Side-chain changes in an antibody against a CRM domain protein

The starting design was an antibody Fv modelled against a CRM domain-containing protein from Desulfurococcaceae. Every structure and binding outcome here came from prediction, and none was measured.

Target sequence: MRKKERKVGEVLSEPARVRLGKNGINENVLNEIKRHLDEEKIIKVKVLKSLIKMGYEVNQVAEEVASALNAEIIDVRGHTFTLRSKPKRS

Starting design: VH: QVQLQQWGAGLLKPSETLSLTCGVYGESVRRSLRSWVRQPPGKRLEWIGEINLKGSPTYHPSLKSRVTISLDMSKNQFSLNLTSVTAADTAVYFCARSSLFIGFALDPWGQGTLVTVSS VL: DIQMTQSPSFVSASVGDRVTITCRASQGIPNNLAWYQQKPGKAPKLVIYAASKLASGVPSRFSGSGSGTEFTLTISSLQPEDFATYYCQHFDGKYSFGQGTKLEIK

Modelled complex:
Amino acid sequence: MRKKERKVGEVLSEPARVRLGKNGINENVLNEIKRHLDEEKIIKVKVLKSLIKMGYEVNQVAEEVASALNAEIIDVRGHTFTLRSKPKRS
Amino acid sequence: QVQLQQWGAGLLKPSETLSLTCGVYGESVRRSLRSWVRQPPGKRLEWIGEINLKGSPTYHPSLKSRVTISLDMSKNQFSLNLTSVTAADTAVYFCARSSLFIGFALDPWGQGTLVTVSS
Amino acid sequence: DIQMTQSPSFVSASVGDRVTITCRASQGIPNNLAWYQQKPGKAPKLVIYAASKLASGVPSRFSGSGSGTEFTLTISSLQPEDFATYYCQHFDGKYSFGQGTKLEIK
């Protein structure tokens, strides 16, 4: 069942769906992000202060998550980033 | 592929300072957390401490008063100093990388350095 | 602090056997648990991370499972190169290692 694509403005005004913190990123976290991308095409992710204090930069984390999931970064602001599913070529 | 290679003196007298260096190849030393772990002969792995991407360390409480972990970004290295060594500090010492994307598991490890504290 | 306790401490097994090693945490933890293989004179090698994810280059006969306070490492068909000591490890801002399980040939 394919869900209707959400508007970018709607997603950007809501709280992040997934939070990245002191436990790191693992298969469960990546699968949760992928599930939202598959179902809703867009997801906002928050990088918690525990990671910022370690020296992680939000844009760097966003690039690595996007690469791992083959997704597009459409917004980076504050301690959040927003990903969108890439269009399928075929 | 990230690789770690470590070096330093392996034979010390009591009261000397242990000093080991780990070179990081294939990424910037600031890309991941960096840890030191030791293993006394025949015993379990014992975490010593780590240094984060900003150069701020966290140490095991039992060693905190004697240990210093540092980054050298110009050489892409990190180091371990342990002061006032005794026979109880005899162990194989390993450097290791902790990555966000493997849940902070340790991979890769350096090759290990046997440090023996003798009289 | 979270204590990691492995059982058994020692396994004697034959090539081809199925072996299961258990790691128990003193309280519930996220599934950011790792397993390492260590041979004498060598550095530990990551086998499993995130409780169940196979590390790069590790044969598929290795698997991990579990959640909460109990985690397992399973080798489905033991090979000669699998005889080693195995350690579990948890990270919560500090690293905690189990005491190890030595796997020896029968």

Numbering runs sequentially along each chain and follows no antibody scheme. Binder residues are labelled heavy or light, and unlabelled residues belong to the target.

CDR-H3 sat at the centre of the interface. Heavy L100 and heavy G103 made backbone hydrogen bonds with I25, in the target's K22 to N26 loop. Heavy L100 and heavy F104 lay between that loop and a hydrophobic patch formed by L51, M54 and Y56, while heavy F101 reached I25 and the helix bearing E64 and V65. CDR-H2 covered M54 to Y56, and heavy R31 formed a salt bridge with E64. Light P30 and light A50 rested against N23 and N26, respectively. Each trial altered the best design so far, called the template.

Trial 1. Light N31->R replaced a CDR-L1 asparagine that only grazed N26 and N28. Incorporating it was predicted to leave affinity about the same, and the template was kept. The arginine found no steady partner on the target, so its extra length and charge probably went unused.

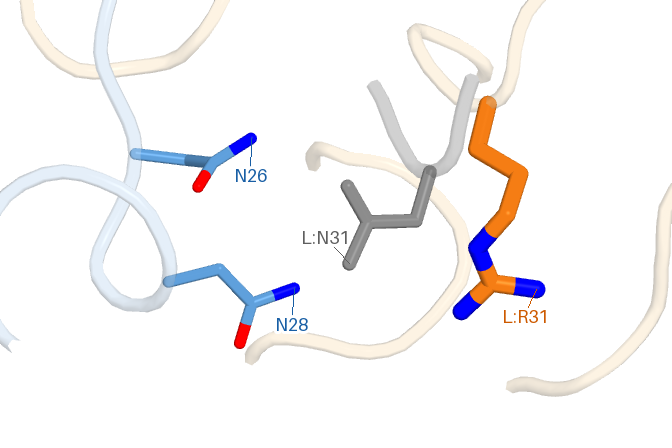
Light N31->R is shown near N26 and N28, with the old side chain gray, the new one orange and target residues blue. In every panel, a dashed line is a polar contact in that particular model; the text goes by what most predictions agree on, which may be fewer bonds.

Trial 2. Heavy I102->D put an acid in place of a CDR-H3 isoleucine that brushed I25. The predicted interface was about as good as that of the template, which stayed. The aspartate also just brushed I25. Nearby, the heavy L100 backbone gained a hydrogen bond to Y56, and heavy F101 lost contact with V65. Burying a charge is usually costly, so this side chain was probably largely exposed.

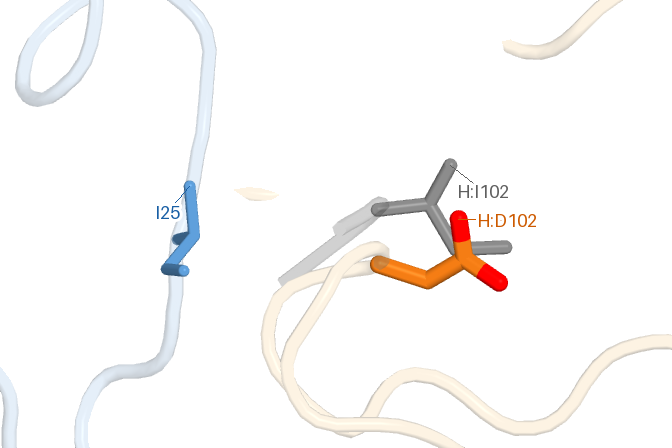
Heavy I102->D is shown beside target I25.

Trial 3. Heavy R31->T exchanged the CDR-H1 arginine that paired with E64 for a short polar residue. Within the binder, this change did not appreciably alter predicted affinity, and it was not retained. The threonine lost the salt bridge and only skimmed Y56. The ion pair apparently contributed little, as often happens where water competes for both charges.

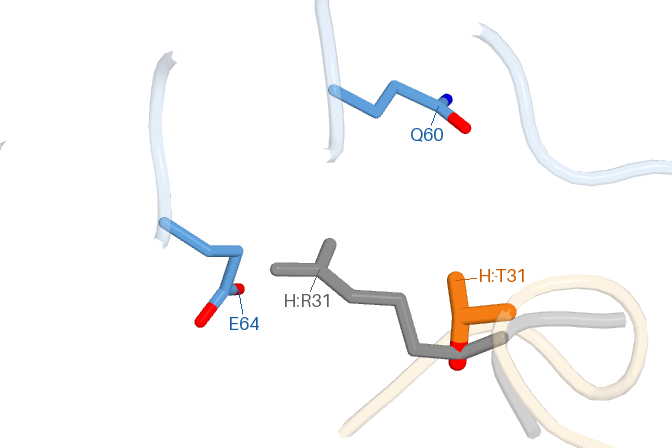
Heavy R31->T is shown with target Q60 and E64.

Trial 4. Heavy L33->F enlarged a CDR-H1 leucine that lay just within reach of M54 and Y56. The change greatly weakened predicted binding and was dropped. The variant could not be placed on the target with confidence, leaving no reliable contacts to interpret. One possibility is that the ring was too bulky for the space.

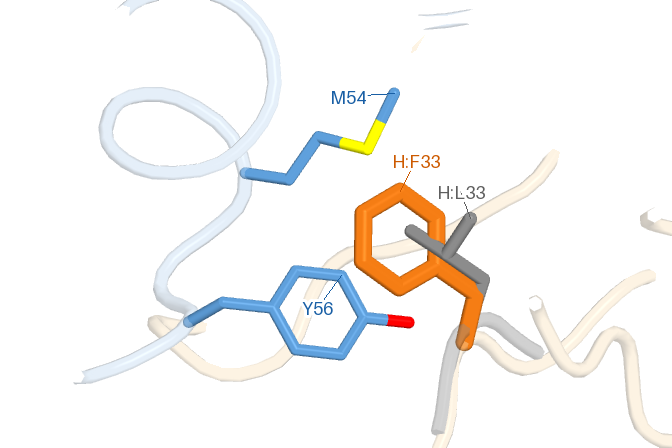
Heavy L33->F is shown with target M54 and Y56, the variant laid onto the template's pose.

Trial 5. Light K53->L removed the charge from a CDR-L2 position that had only marginal contact with E27. Set against the template, this variant was predicted to be a stronger binder, and it became the new template. The leucine settled against N26, E27 and N28, where the target loop enters a helix. The heavy L100 backbone also gained a hydrogen bond to Y56, and heavy F101 left V65, but those same shifts had brought no benefit in trial 2. The gain therefore probably came from the leucine, since even polar residues offer carbon surface for packing.

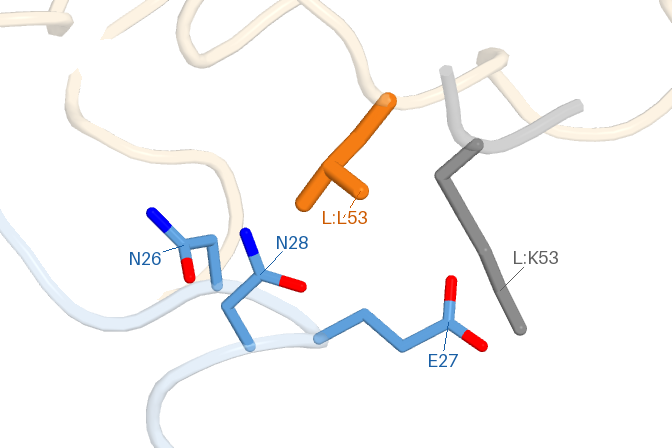
Light K53->L is shown with target N26, E27 and N28.

Trial 6. Heavy F104->L shrank a CDR-H3 side chain that now spanned K22, N23, G24, L51, M54 and Y56. With this change, the modelled binder appeared to bind far less tightly, so the template stood. The leucine kept only M54 and Y56. Heavy F101 picked up L30, but light L53 lost E27, and hydrogen bonds from heavy K54 to the I52 backbone and from the heavy L100 backbone to Y56 disappeared. In this template, the ring seemed to bridge loop and patch in a way that leucine did not.

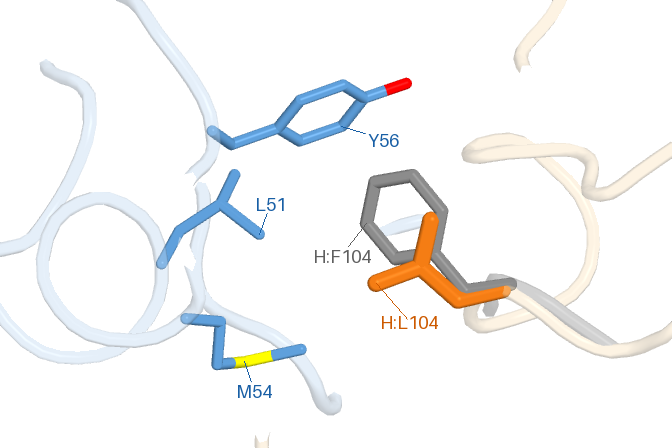
Heavy F104->L is shown with target L51, M54 and Y56, the old binder laid onto the new pose.

Trial 7. Light F91->Y added a hydroxyl to a CDR-L3 ring that grazed K22. Incorporating it boosted predicted affinity, and the variant became the template. The tyrosine made only glancing contact with K22 and M54, while the hydrogen bonds from heavy K54 to I52 and from heavy L100 to Y56 were lost. These contacts did not explain the gain, though they suggested that neither hydrogen bond was essential.

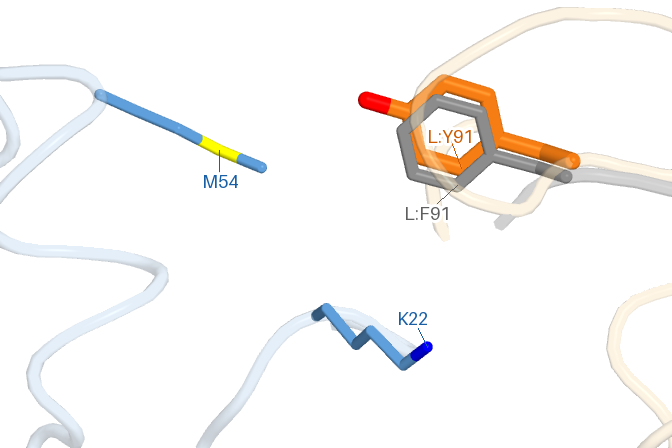
Light F91->Y is shown with target K22 and M54.

Trial 8. Heavy L33->P put proline in place of the leucine at the edge of M54 and Y56. The predicted interface was worse than that of the template, which was kept. Proline brushed the same residues, and light N32 lost a hydrogen bond to N23. Because proline restricts the backbone and lacks an amide hydrogen, it may have disturbed how the binding loops were supported.

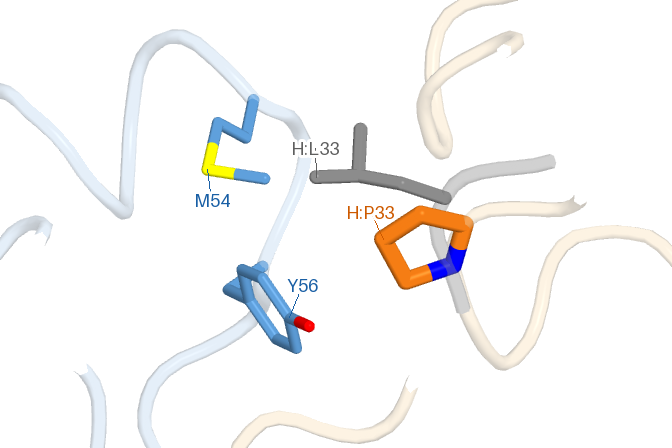
Heavy L33->P is shown beside target M54 and Y56.

Trial 9. Heavy S99->D/I102->V/F104->L was combined with light L53->F. Heavy S99 had no steady target contact, heavy I102 shared a backbone hydrogen bond with I25, heavy F104 bridged loop and patch, and light L53 covered N26 to N28. Within the binder, these changes increased predicted affinity, and all entered the template. Heavy D99 still had no steady partner, heavy V102 only brushed I25, and heavy L104 lay against G24 and M54. Light F53 kept N26 to N28, although light A50 loosened from N26. Heavy R31 gained packing with Q60, and heavy F101 with L30. Since heavy F104->L alone had been so unfavorable, its companions or the recently added light Y91 probably accommodated it, but no single change could be credited.

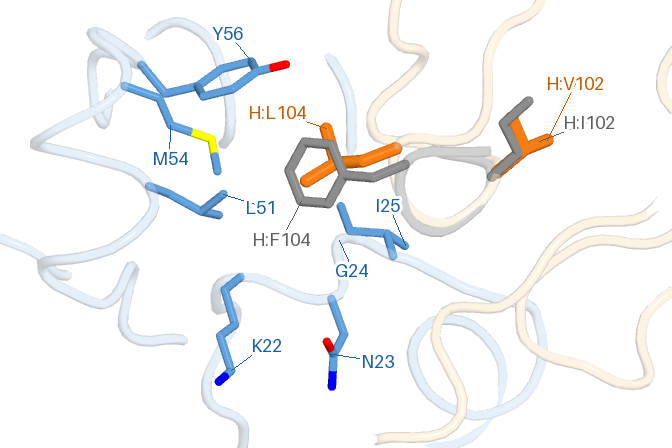
Heavy I102->V/F104->L is shown with target K22 to I25, L51, M54 and Y56.

Trial 10. Heavy S98->M lengthened a CDR-H3 serine that scarcely reached Y56. The change had essentially no effect on predicted binding and was not adopted. Methionine engaged Y56 no better, and light N32 lost its packing against N23. The added hydrophobic length apparently found no useful target surface.

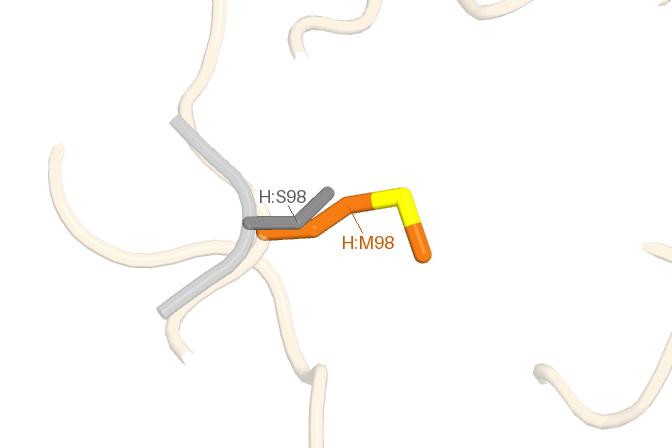
Heavy S98->M is shown, with no target residue close enough to be drawn.

Trial 11. Heavy R31->H replaced the arginine that now paired with E64, lay against Q60 and made a backbone hydrogen bond to it. Set against the template, the variant was predicted to be a roughly equivalent binder, so arginine stayed. Histidine kept the Q60 interactions and met E64 through packing and a hydrogen bond. Together with trial 3, this suggested that the salt bridge was dispensable.

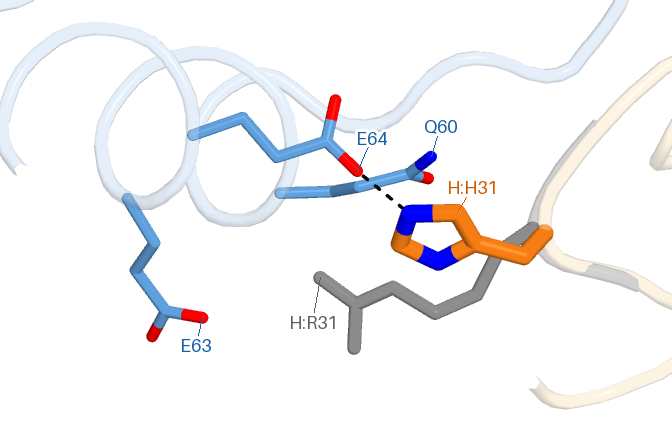
Heavy R31->H is shown with target Q60, E63 and E64.

Trial 12. Heavy L33->F/N52->T/S98->H/L100->F altered the residues around the hydrophobic patch. Heavy L33 now rested on M54 and Y56, heavy N52 lay on M54, and heavy S98 grazed Y56. Heavy L100 fitted among G24, I25, L51 and Y56. With these changes, the modelled binder appeared to bind much less tightly, and none was kept. Heavy F33 and heavy F100 retained their predecessors' contacts, the latter adding V61, while heavy T52 and heavy H98 only skimmed M54 and Y56, respectively. Heavy F101 reached A68 and light D92 formed a salt bridge with K22, but heavy L53 lost its backbone hydrogen bond with M54. The added bulk may have eased CDR-H2 off the target, and trial 4 made heavy F33 a plausible contributor.

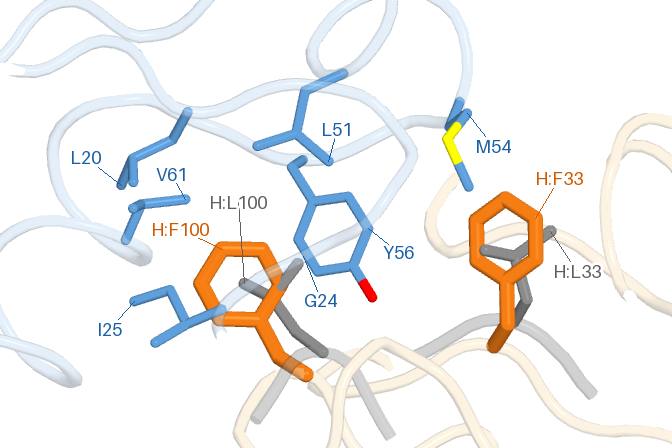
Heavy L33->F/L100->F is shown with target L20, G24, I25, L51, M54, Y56 and V61.

Trial 13. Heavy L33->I swapped the leucine on M54 and Y56 for its beta-branched isomer. Incorporating it left predicted affinity about the same, and the template was unchanged. Isoleucine held M54 but not Y56. Light D92 gained the K22 salt bridge, and light N32 lost its packing with N23. Given the phenylalanine and proline results, this position seemed to suit a medium aliphatic side chain on an ordinary backbone.

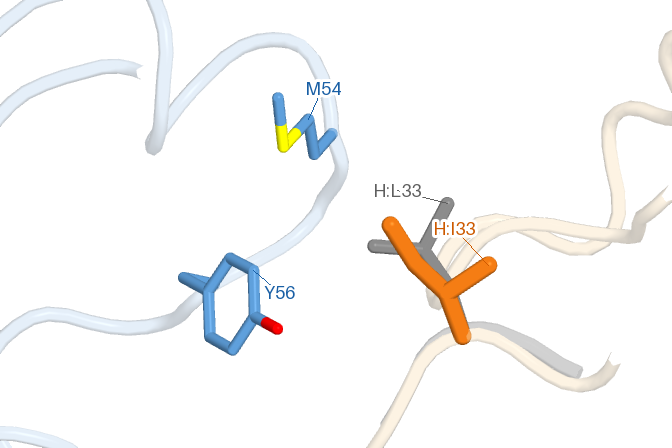
Heavy L33->I is shown with target M54 and Y56.

Trial 14. Heavy S98->F/G103->S/L104->A came with light A50->T. Heavy S98 had grazed Y56, heavy G103 had bonded to the I25 backbone, heavy L104 had covered G24 and M54, and light A50 had brushed N26. The predicted interface was far worse than that of the template, which remained. The binder shifted on the target: heavy S103 lost steady contact, and heavy A104 merely skimmed K22 to G24. Heavy F101 traded L30 and V65 for Y56, and heavy R31 lost its packing with Q60. New contacts from heavy F98 to M54, light T50 to the N23 backbone, and heavy L100 to K22 and Y56 did not compensate. Losing glycine's flexibility and leucine's bulk may have unseated CDR-H3, although neither change was tested alone.

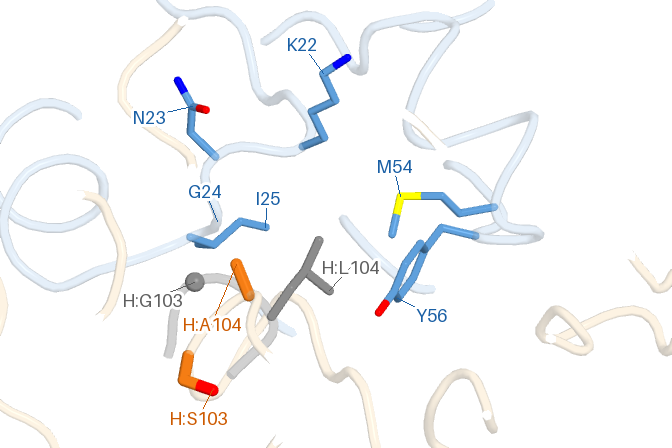
Heavy G103->S/L104->A is shown with target K22 to I25, M54 and Y56.

Trial 15. Heavy L100->K/F101->S/L104->F came with light A50->V. The two heavy-chain leucines had sat between loop and patch, heavy F101 had covered I25, L30, E64 and V65, and light A50 had grazed N26. Within the binder, these changes decreased predicted affinity and were discarded. Heavy K100 kept I25 and Y56 and formed a salt bridge with E64, but gave up G24 and L51. Heavy S101 only brushed I25 and N26. Heavy F104 reached K22, L51, M54 and Y56, and light V50 met N23. Hydrogen bonds from heavy G103 to I25 and light N32 to N23 were lost, as was heavy R31's packing with Q60. Lost central packing and hydrogen bonds probably outweighed the gains, though the changes could not be judged separately.

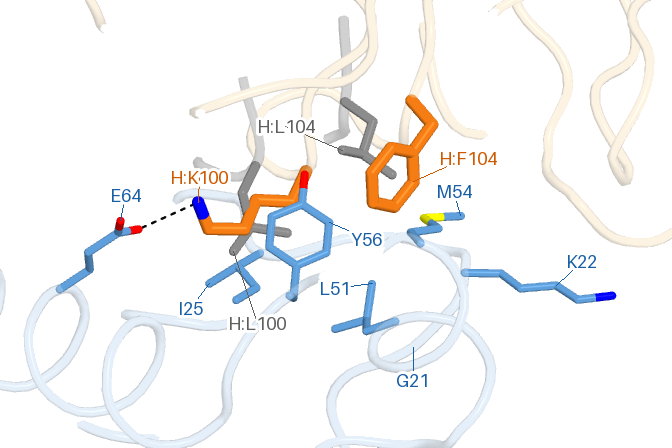
Heavy L100->K/L104->F is shown with target G21, K22, I25, L51, M54, Y56 and E64.

Trial 16. Heavy L100->I moved the branch point of the side chain lodged among G24, I25, L51 and Y56. The change weakened predicted binding, so leucine stayed. Isoleucine kept those neighbours and the backbone hydrogen bond with I25, and light D92 gained the K22 salt bridge. The contacts did not account for the loss, though branching next to the backbone may have fitted less comfortably.

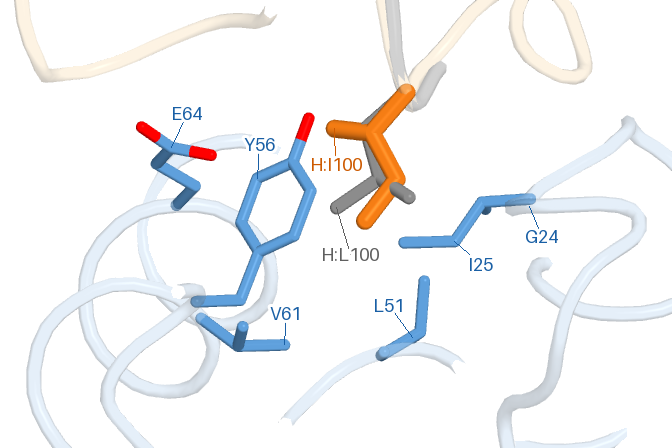
Heavy L100->I is shown with target G24, I25, L51, Y56, V61 and E64.

The best design overall was the template from trial 9, which differed from the start by heavy S99->D/I102->V/F104->L and light K53->F/F91->Y. It was predicted to bind far better than the starting design, and its interface was modelled with confidence.

Final design: VH: QVQLQQWGAGLLKPSETLSLTCGVYGESVRRSLRSWVRQPPGKRLEWIGEINLKGSPTYHPSLKSRVTISLDMSKNQFSLNLTSVTAADTAVYFCARSDLFVGLALDPWGQGTLVTVSS VL: DIQMTQSPSFVSASVGDRVTITCRASQGIPNNLAWYQQKPGKAPKLVIYAASFLASGVPSRFSGSGSGTEFTLTISSLQPEDFATYYCQHYDGKYSFGQGTKLEIK

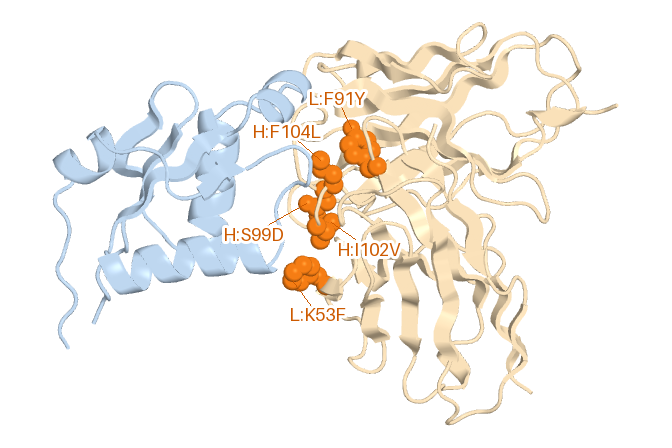
The whole final complex is shown with the target pale blue, the binder pale orange and side chains that differ from the start as orange spheres.

Against this target, the predictions favored a hydrophobic CDR-H3 hydrogen-bonded to the backbone of I25. Heavy L100 filled the space between that loop and L51 and Y56, and it was preferred even over isoleucine. The best design also kept aromatic heavy F101 against I25, L30, E64 and V65, and glycine at heavy 103. Heavy 104 carried a substantial hydrophobic side chain against M54, with leucine succeeding only alongside other changes.

Around this core, the predictions favored leucine or isoleucine at heavy 33, leucine or phenylalanine at light 53 over N26 to N28, and tyrosine at light 91, which ended up against M54. The best design also had hydrogen bonds from heavy L53 to M54 and from light N32 to N23. Charge seemed to matter less: heavy R30 paired with E57 but was never varied, and heavy R31 was replaceable. The predictions argued against phenylalanine or proline at heavy 33, and against combinations that crowded the hydrophobic patch or made the central CDR-H3 hydrophobic residues small or polar.